# Mutating a nanobody against a SUKH-4 family immunity protein

The surface this nanobody covers is largely helical, with adjoining loops, and mixes hydrophobic side chains with glutamates. It belongs to a SUKH-4 family immunity protein from Streptomycetaceae, possibly shown here as just one domain. All structures and outcomes are computed, so effects on binding are informed guesses rather than measurements.

Target sequence: MIAVQREGQESGSLWAVHPRTGSGRFVNSSLSAYLRSLLLVAEARPAMVGLDPLAAGTAVAGLQEALVAVDPAVFRSESAWWSVLVEQLWHGLL

Starting nanobody: QVQLVESGGGLVQAGGSLRLSCAASGFTVSRAAMHWYRQAPGKEREWVAAIFPATGGIHYADSVKGRFTISRDNAKNTVYLQMNSLKPEDTAVYYCNVYGYSEDYRYFHYWGQGTQVTVSS

Structure prediction before any mutation:
Amino acid sequence: MIAVQREGQESGSLWAVHPRTGSGRFVNSSLSAYLRSLLLVAEARPAMVGLDPLAAGTAVAGLQEALVAVDPAVFRSESAWWSVLVEQLWHGLL
Amino acid sequence: QVQLVESGGGLVQAGGSLRLSCAASGFTVSRAAMHWYRQAPGKEREWVAAIFPATGGIHYADSVKGRFTISRDNAKNTVYLQMNSLKPEDTAVYYCNVYGYSEDYRYFHYWGQGTQVTVSS
Repeated sequence: MIAVQREGQESGSLWAVHPRTGSGRFVNSSLSAYLRSLLLVAEARPAMVGLDPLAAGTAVAGLQEALVAVDPAVFRSESAWWSVLVEQLWHGLL
Repeated sequence: QVQLVESGGGLVQAGGSLRLSCAASGFTVSRAAMHWYRQAPGKEREWVAAIFPATGGIHYADSVKGRFTISRDNAKNTVYLQMNSLKPEDTAVYYCNVYGYSEDYRYFHYWGQGTQVTVSS
């Protein structure tokens, strides 16, 4: 479940919260950054279909740059939501 | 074979500067997404900066903007992190990191061994 943090230094940030443990993974600095990031992925994925692996890798790197441009905190840690998703995109190109 | 070797760490007083190097082999740095991360004791690795392929841009974590500069020397196949105005909270092991595909279509994701940076007050 994705939730907005309402208090503290990171008020307004989005977290993916495990429903049973309550542990969270950082998603984005704001809801608007999340929505923009989703649009970037939606725009990029159709263009990746049918590319050879080197061209696809270049496209994934371009998507990573676009995500960082929207939200400099997007890859703040290895466990961050977008860090895990980008790793999956790299693996899925084969 | 992909290899990343960091160097340039050390002990420095707060307000000082260090330049880290990440020498790469087995791939061309200008064609890869190159990142710097750091890890303080007891913490997960934290992203610091990235330099993206060829005409791509350069990006920094908010905590280091204006103080750190990432750069690339294509002739030496090396990425640098110039760290100025260092603070005790910058103390960490610094790692370079790469994502890419080889010409034989193998995904690779490598971390260097890391270089220790210690900033004393």

Numbering runs sequentially along each chain, without an antibody scheme. Every mutation is in the binder, and each trial is compared with the working design, the best so far.

## Trial 1: P53Y

Q: Is P53Y predicted to be affinity-enhancing, affinity-reducing or neutral?

A: Strongly affinity-reducing. The binder's Pro53, in CDR2, rests against target Ala61. With tyrosine, no reliable complex emerges. This spot may need proline's compactness or its hold on loop shape.

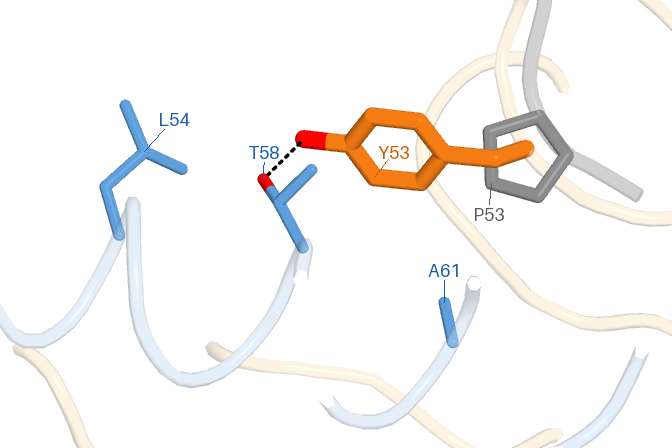
P53Y near target Leu54, Thr58 and Ala61, with the old side chain gray, the new one orange and target residues blue. Only one of the repeated predictions is pictured each time, with dashes for its possible hydrogen bonds; some don't hold up in repeat predictions, and the text doesn't count them.

## Trial 2: Y101H

Q: Up, down or flat: where does Y101H send predicted binding?

A: Flat. The binder's Tyr101, in CDR3, packs against target Pro53, Trp90 and Leu94, while the smaller, more polar histidine only grazes target Pro53, Leu54 and Gly57. That packing seems dispensable here. The starting design stays.

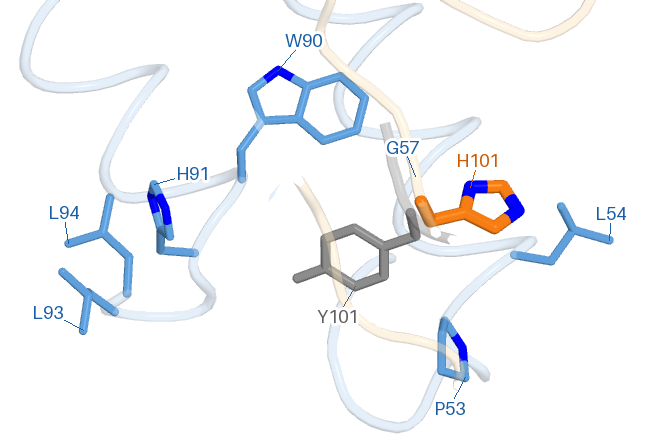
Y101H beside target Pro53, Leu54, Gly57, Trp90 and Leu94.

## Trial 3: Y107E

Q: Does Y107E cost any predicted binding?

A: No, binding holds. The binder's Tyr107, in CDR3, hydrogen-bonds to target Glu87 and lies against Trp90 and His91. Glutamate merely brushes Trp90. Changes elsewhere, including a salt bridge from binder Arg45 to target Glu78, may compensate. The mutation is not kept.

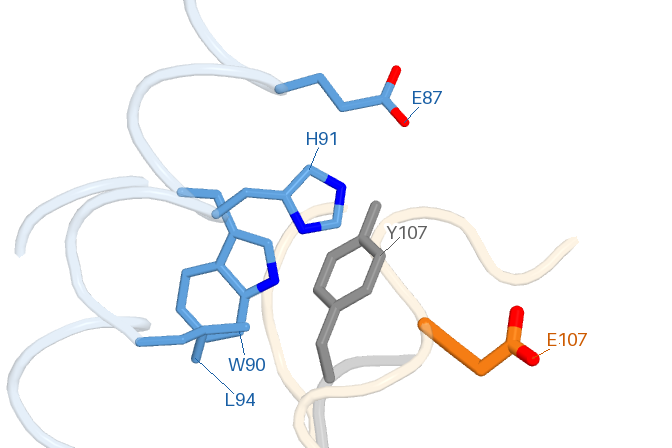
Y107E with target Glu87, Trp90 and His91.

## Trial 4: F52H

Q: Say we introduce F52H. Is a gain, a loss or no real change expected?

A: A large loss. The binder's Phe52, in CDR2, lies against target Gln64 and Glu65, and the histidine variant cannot be placed with confidence. A nonpolar ring probably suits the hydrocarbon portions of those side chains better.

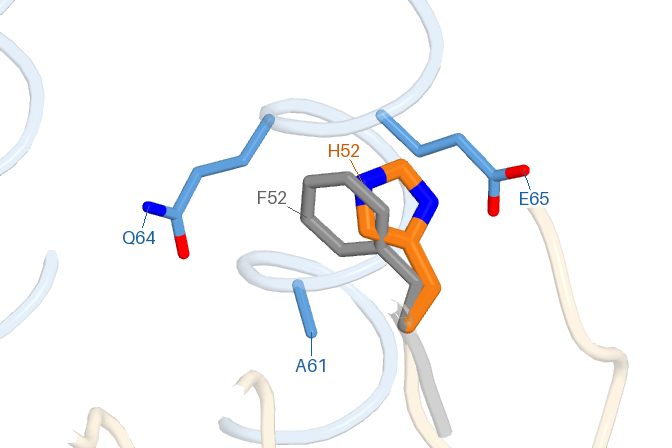
F52H laid onto the earlier design's pose, near target Ala61, Gln64 and Glu65.

## Trial 5: Y105F

Q: Is Y105F predicted to bind less well than the working design?

A: No, about as well. The binder's Tyr105, in CDR3, touches target Pro53, whereas phenylalanine finds no lasting contact. This position appears peripheral, and the working design is unchanged.

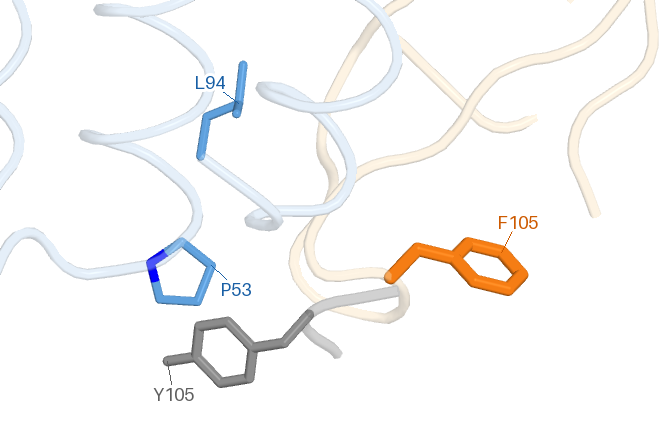
Y105F near target Pro53 and Leu94.

## Trial 6: G57E

Q: Would G57E help or hurt the modelled interaction?

A: Hurt. The backbone of binder Gly57, in CDR2, hydrogen-bonds to target Glu65. With glutamate, the binding arrangement becomes uncertain. The new acid may repel Glu65, or the loop may need glycine's backbone freedom.

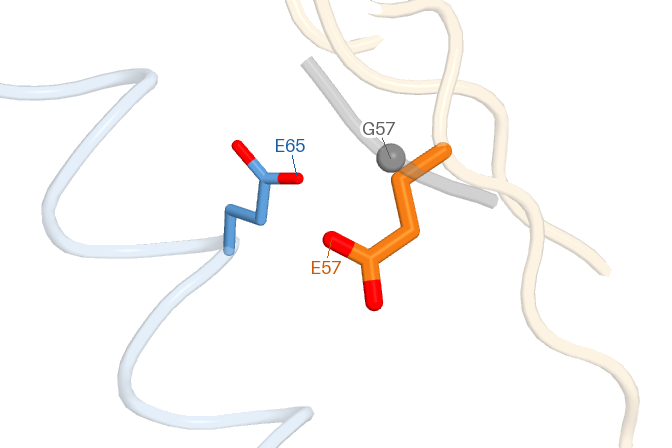
G57E beside target Glu65.

## Trial 7: Y107R

Q: Is Y107R predicted to enhance affinity, reduce it or leave it alone?

A: To enhance it greatly. Binder Arg107 gives up tyrosine's contacts with target Glu87 and His91, but still packs against Trp90 and hydrogen-bonds to the backbone of target Pro53 and Trp90. Its long, positive side chain probably suits backbone carbonyl oxygens, to which glutamate cannot donate. Binder His35 also gains a hydrogen bond to target Gln64, and binder Phe52 reaches target Val68. This becomes the working design.

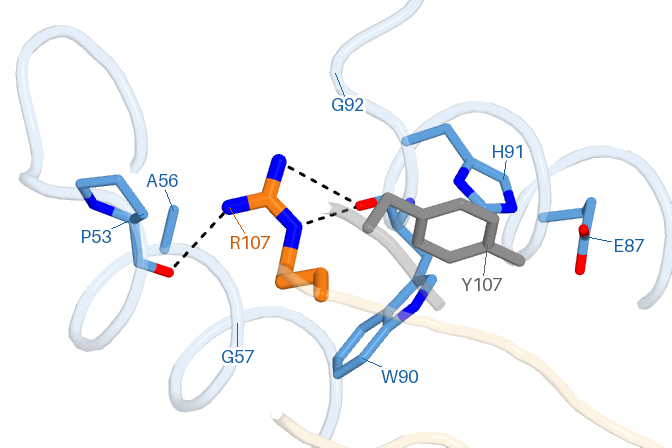
Y107R among target Pro53, Glu87, Trp90 and His91.

## Trial 8: F52W

Q: Does predicted binding go up, down or stay flat with F52W?

A: Sharply down. Like phenylalanine, binder Trp52 meets target Gln64 and Glu65, but it misses Val68. Hydrogen bonds from binder His35, His59 and Arg107 to target Gln64, Glu65 and Pro53 also disappear. Taken with F52H, this suggests that ring size and character matter beyond aromaticity alone.

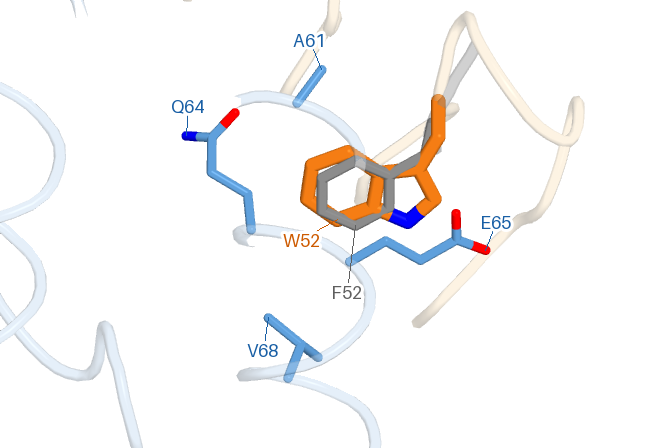
F52W against target Gln64, Glu65 and Val68.

## Trial 9: F52N, G100F and Y105M

Q: Do F52N, G100F and Y105M together carry a predicted cost?

A: Yes, a heavy one. Binder Phe52 covers target Gln64, Glu65 and Val68, while Gly100 and Tyr105 in CDR3 only skim target Trp90 and Pro53, respectively. The variant has no dependable placement. Losing the Phe52 ring is a plausible cause, but these mutations cannot be separated.

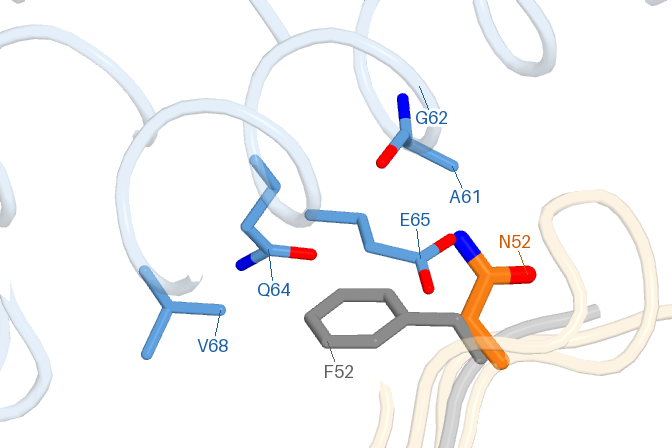
F52N laid onto the earlier design's pose, near target Gln64, Glu65 and Val68.

## Trial 10: F108Y

Q: Suppose we make F108Y. Should we expect a gain, a loss or no real change?

A: A predicted loss. Binder Phe108, in CDR3, hydrogen-bonds through its backbone to target Trp90. Tyrosine only brushes Trp90 and His91, and the bond from binder His35 to target Gln64 goes too. The added hydroxyl may shift the loop, which would explain how a side-chain change breaks a backbone bond.

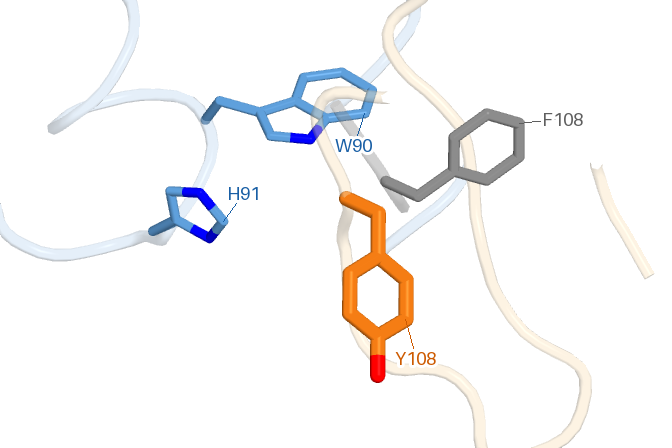
F108Y beside target Trp90 and His91.

## Trial 11: P53I, Y99I and R107Y

Q: Would a variant with P53I, Y99I and R107Y be expected to bind less well?

A: Yes, far less well. The mutations replace the binder's Pro53 at target Ala61, its CDR3 Tyr99 against target Gln64, Val86 and Trp90, and its backbone-binding Arg107. No convincing complex results. Reversing Y107R probably contributes, though each mutation's share is unknown.

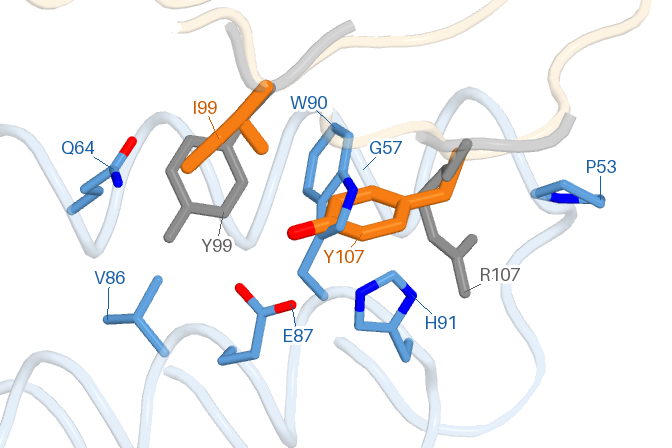
R107Y and Y99I laid onto the earlier design's pose, near target Pro53, Gln64, Val86 and Trp90.

## Trial 12: G100N

Q: Is G100N predicted to help or hurt?

A: To hurt badly. At binder position 100, glycine and asparagine both make only glancing contact with target Trp90. However, neighbouring Tyr99 leaves target Val86 and Trp90, and binder His35 loses its bond to target Gln64. Although binder Phe108 gains packing on target Val86 and Glu87, the loop seems to accommodate asparagine poorly.

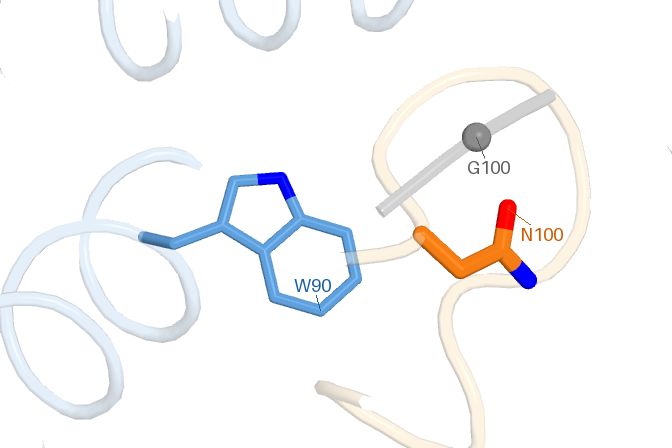
G100N next to target Trp90.

## Trial 13: H35S

Q: How should we classify H35S for predicted affinity: enhancing, reducing or neutral?

A: Reducing. Binder His35, in CDR1, hydrogen-bonds to target Gln64, while the shorter serine makes no steady contact. Binder Arg107 also loses its bond to target Pro53. So small a side chain may leave the surrounding loops less supported.

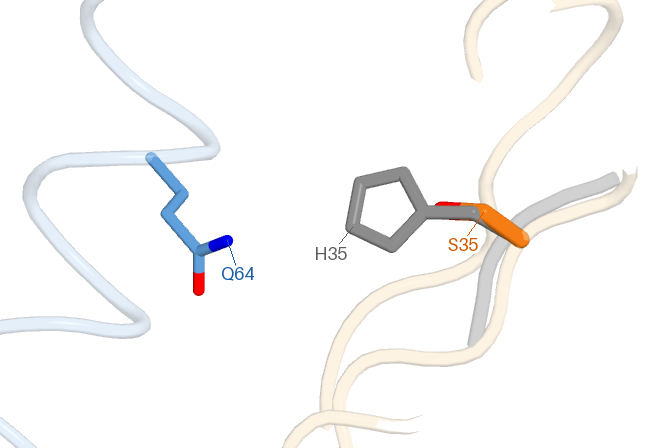
H35S near target Gln64.

## Trial 14: Y101F

Q: Up, down or flat: what is predicted for Y101F?

A: Up. In the working design, binder Tyr101 packs against target Leu54, Gly57 and Trp90 and hydrogen-bonds to the backbone of Leu54 and Thr58. Phenylalanine keeps the packing without those bonds. Binder Arg107 trades its bond to target Pro53 for packing on target Gly57. A plain ring may suit this nonpolar patch, but the contacts do not clearly explain the gain. Y101F joins the working design.

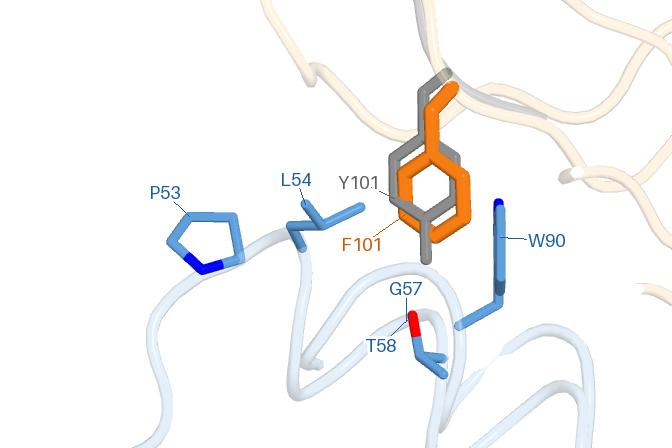
Y101F with target Leu54, Gly57, Thr58 and Trp90.

## Trial 15: Y99P

Q: Does Y99P cost us anything in modelled binding?

A: Yes, binding drops. Binder Tyr99 packs against target Gln64, Val86 and Trp90 and hydrogen-bonds to Glu87. Proline just grazes Gln64, and binder Phe101 loses contact with target Trp90. The likely problem is removing a broad ring while also constraining the CDR3 backbone.

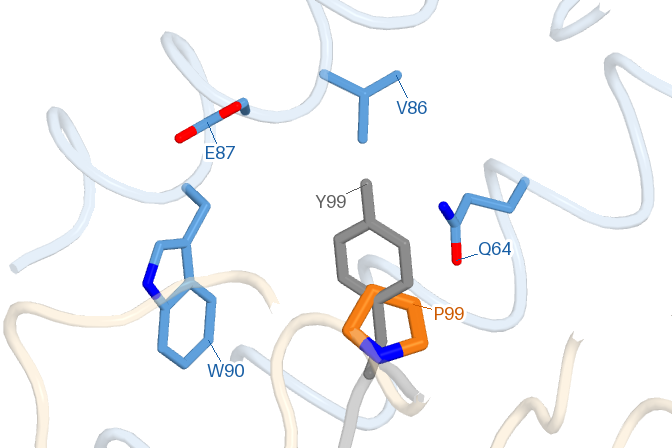
Y99P among target Gln64, Val86, Glu87 and Trp90.

## Trial 16: H35N

Q: Say we engineer in H35N. Is the prediction a gain, a loss or no real change?

A: No real change. Like serine, asparagine at binder position 35 loses the hydrogen bond to target Gln64, so that bond alone cannot explain the H35S result. Asparagine may fill the space better, though the two trials start from different designs. His35 stays.

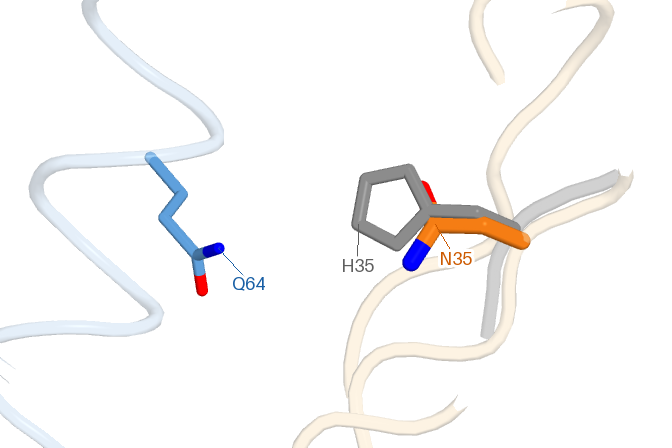
H35N near target Gln64.

## Trial 17: G100A, F101Y and H109I

Q: With G100A, F101Y and H109I, is the binder expected to bind less well?

A: No, better. Binder Ala100 skims target Trp90, as glycine does. The restored Tyr101 moves from target Leu54 and Gly57 to Pro53 and Ala56, retaining Trp90. Binder Ile109, in CDR3, gives up histidine's hydrogen bond to target Glu87 but extends its packing from Glu87 to Trp90 and His91. That broader nonpolar contact may help, although no single mutation can be credited. All three enter the working design.

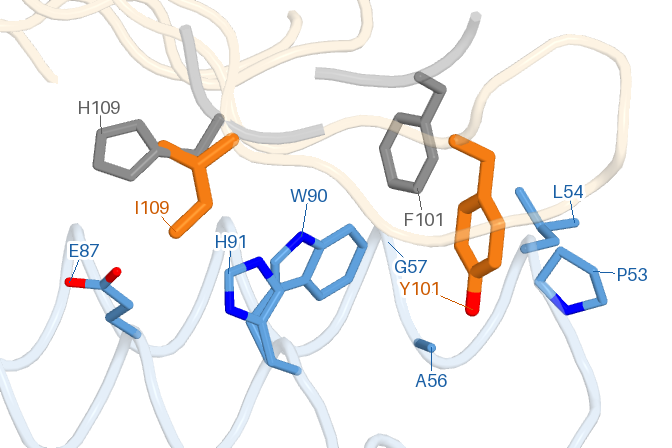
F101Y and H109I with target Pro53, Ala56, Glu87, Trp90 and His91.

## Trial 18: A33I, F52H and G56H

Q: Would A33I, F52H and G56H together help or hurt predicted binding?

A: Hurt, severely. Binder Ala33 in CDR1 sits against target Ala61, Phe52 covers target Gln64, Glu65 and Val68, and Gly56 in CDR2 brushes target Glu65. The variant yields no trustworthy pose. F52H alone does similar damage in the starting design, so the other two mutations remain unjudged.

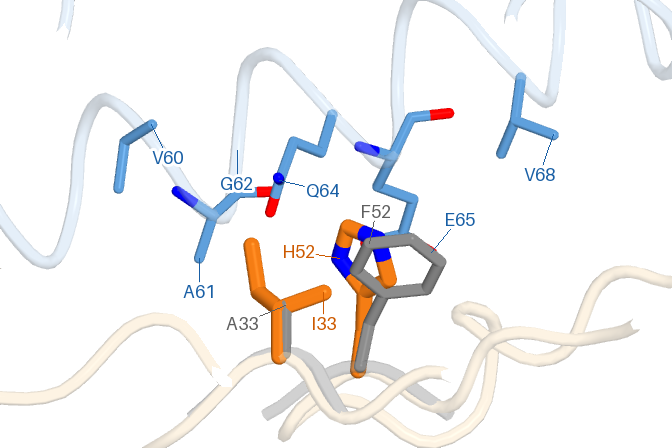
F52H and A33I laid onto the earlier design's pose, near target Ala61, Gln64, Glu65 and Val68.

## The final design

The best design comes from trial 17 and differs from the start by G100A, Y107R and H109I. Its interface is confidently modelled, and it is predicted to bind far better than the starting nanobody.

Final sequence: QVQLVESGGGLVQAGGSLRLSCAASGFTVSRAAMHWYRQAPGKEREWVAAIFPATGGIHYADSVKGRFTISRDNAKNTVYLQMNSLKPEDTAVYYCNVYAYSEDYRRFIYWGQGTQVTVSS

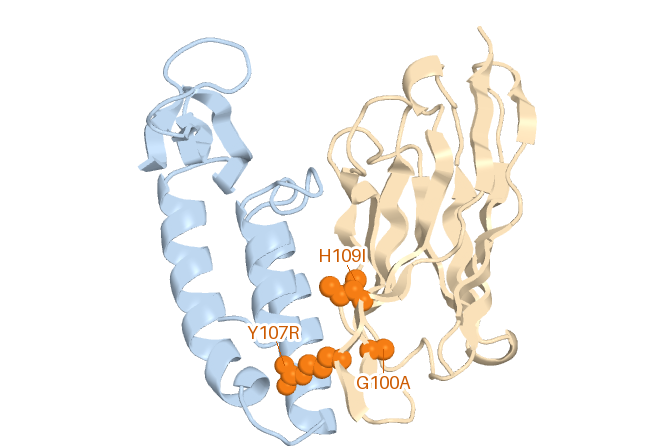
The final complex, with the target pale blue, the binder pale orange and side chains that differ from the start as orange spheres.

## What this target wants from a binder

The predictions favor a CDR3 gathered around target Trp90. Arginine at binder position 107 gives the clearest gain, and in the final design it hydrogen-bonds to the backbone of target Met48, Gly50 and Trp90. Around it, they favor tyrosine at 99, phenylalanine or tyrosine at 101, phenylalanine at 108, and glycine or alanine at 100. Isoleucine at 109 fits, though it is tested only in combination. Position 105 appears less demanding.

Along the target helix from Ala61 to Val68, the predictions favor keeping binder Phe52, Pro53 and Gly57, with histidine or asparagine at 35. Framework residues, never mutated here, complete the modelled interface: binder Glu44 and Arg45 engage the target loop from Ser77 to Ser79, and binder Trp47 lies against target Val68 and Phe75.

The predictions argue against histidine or tryptophan at binder position 52, tyrosine at 53 or 108, glutamate at 57, serine at 35, proline at 99 and asparagine at 100. Overall, they favor leaving the CDR2 fit intact while improving how CDR3 meets Trp90 and the nearby target backbone.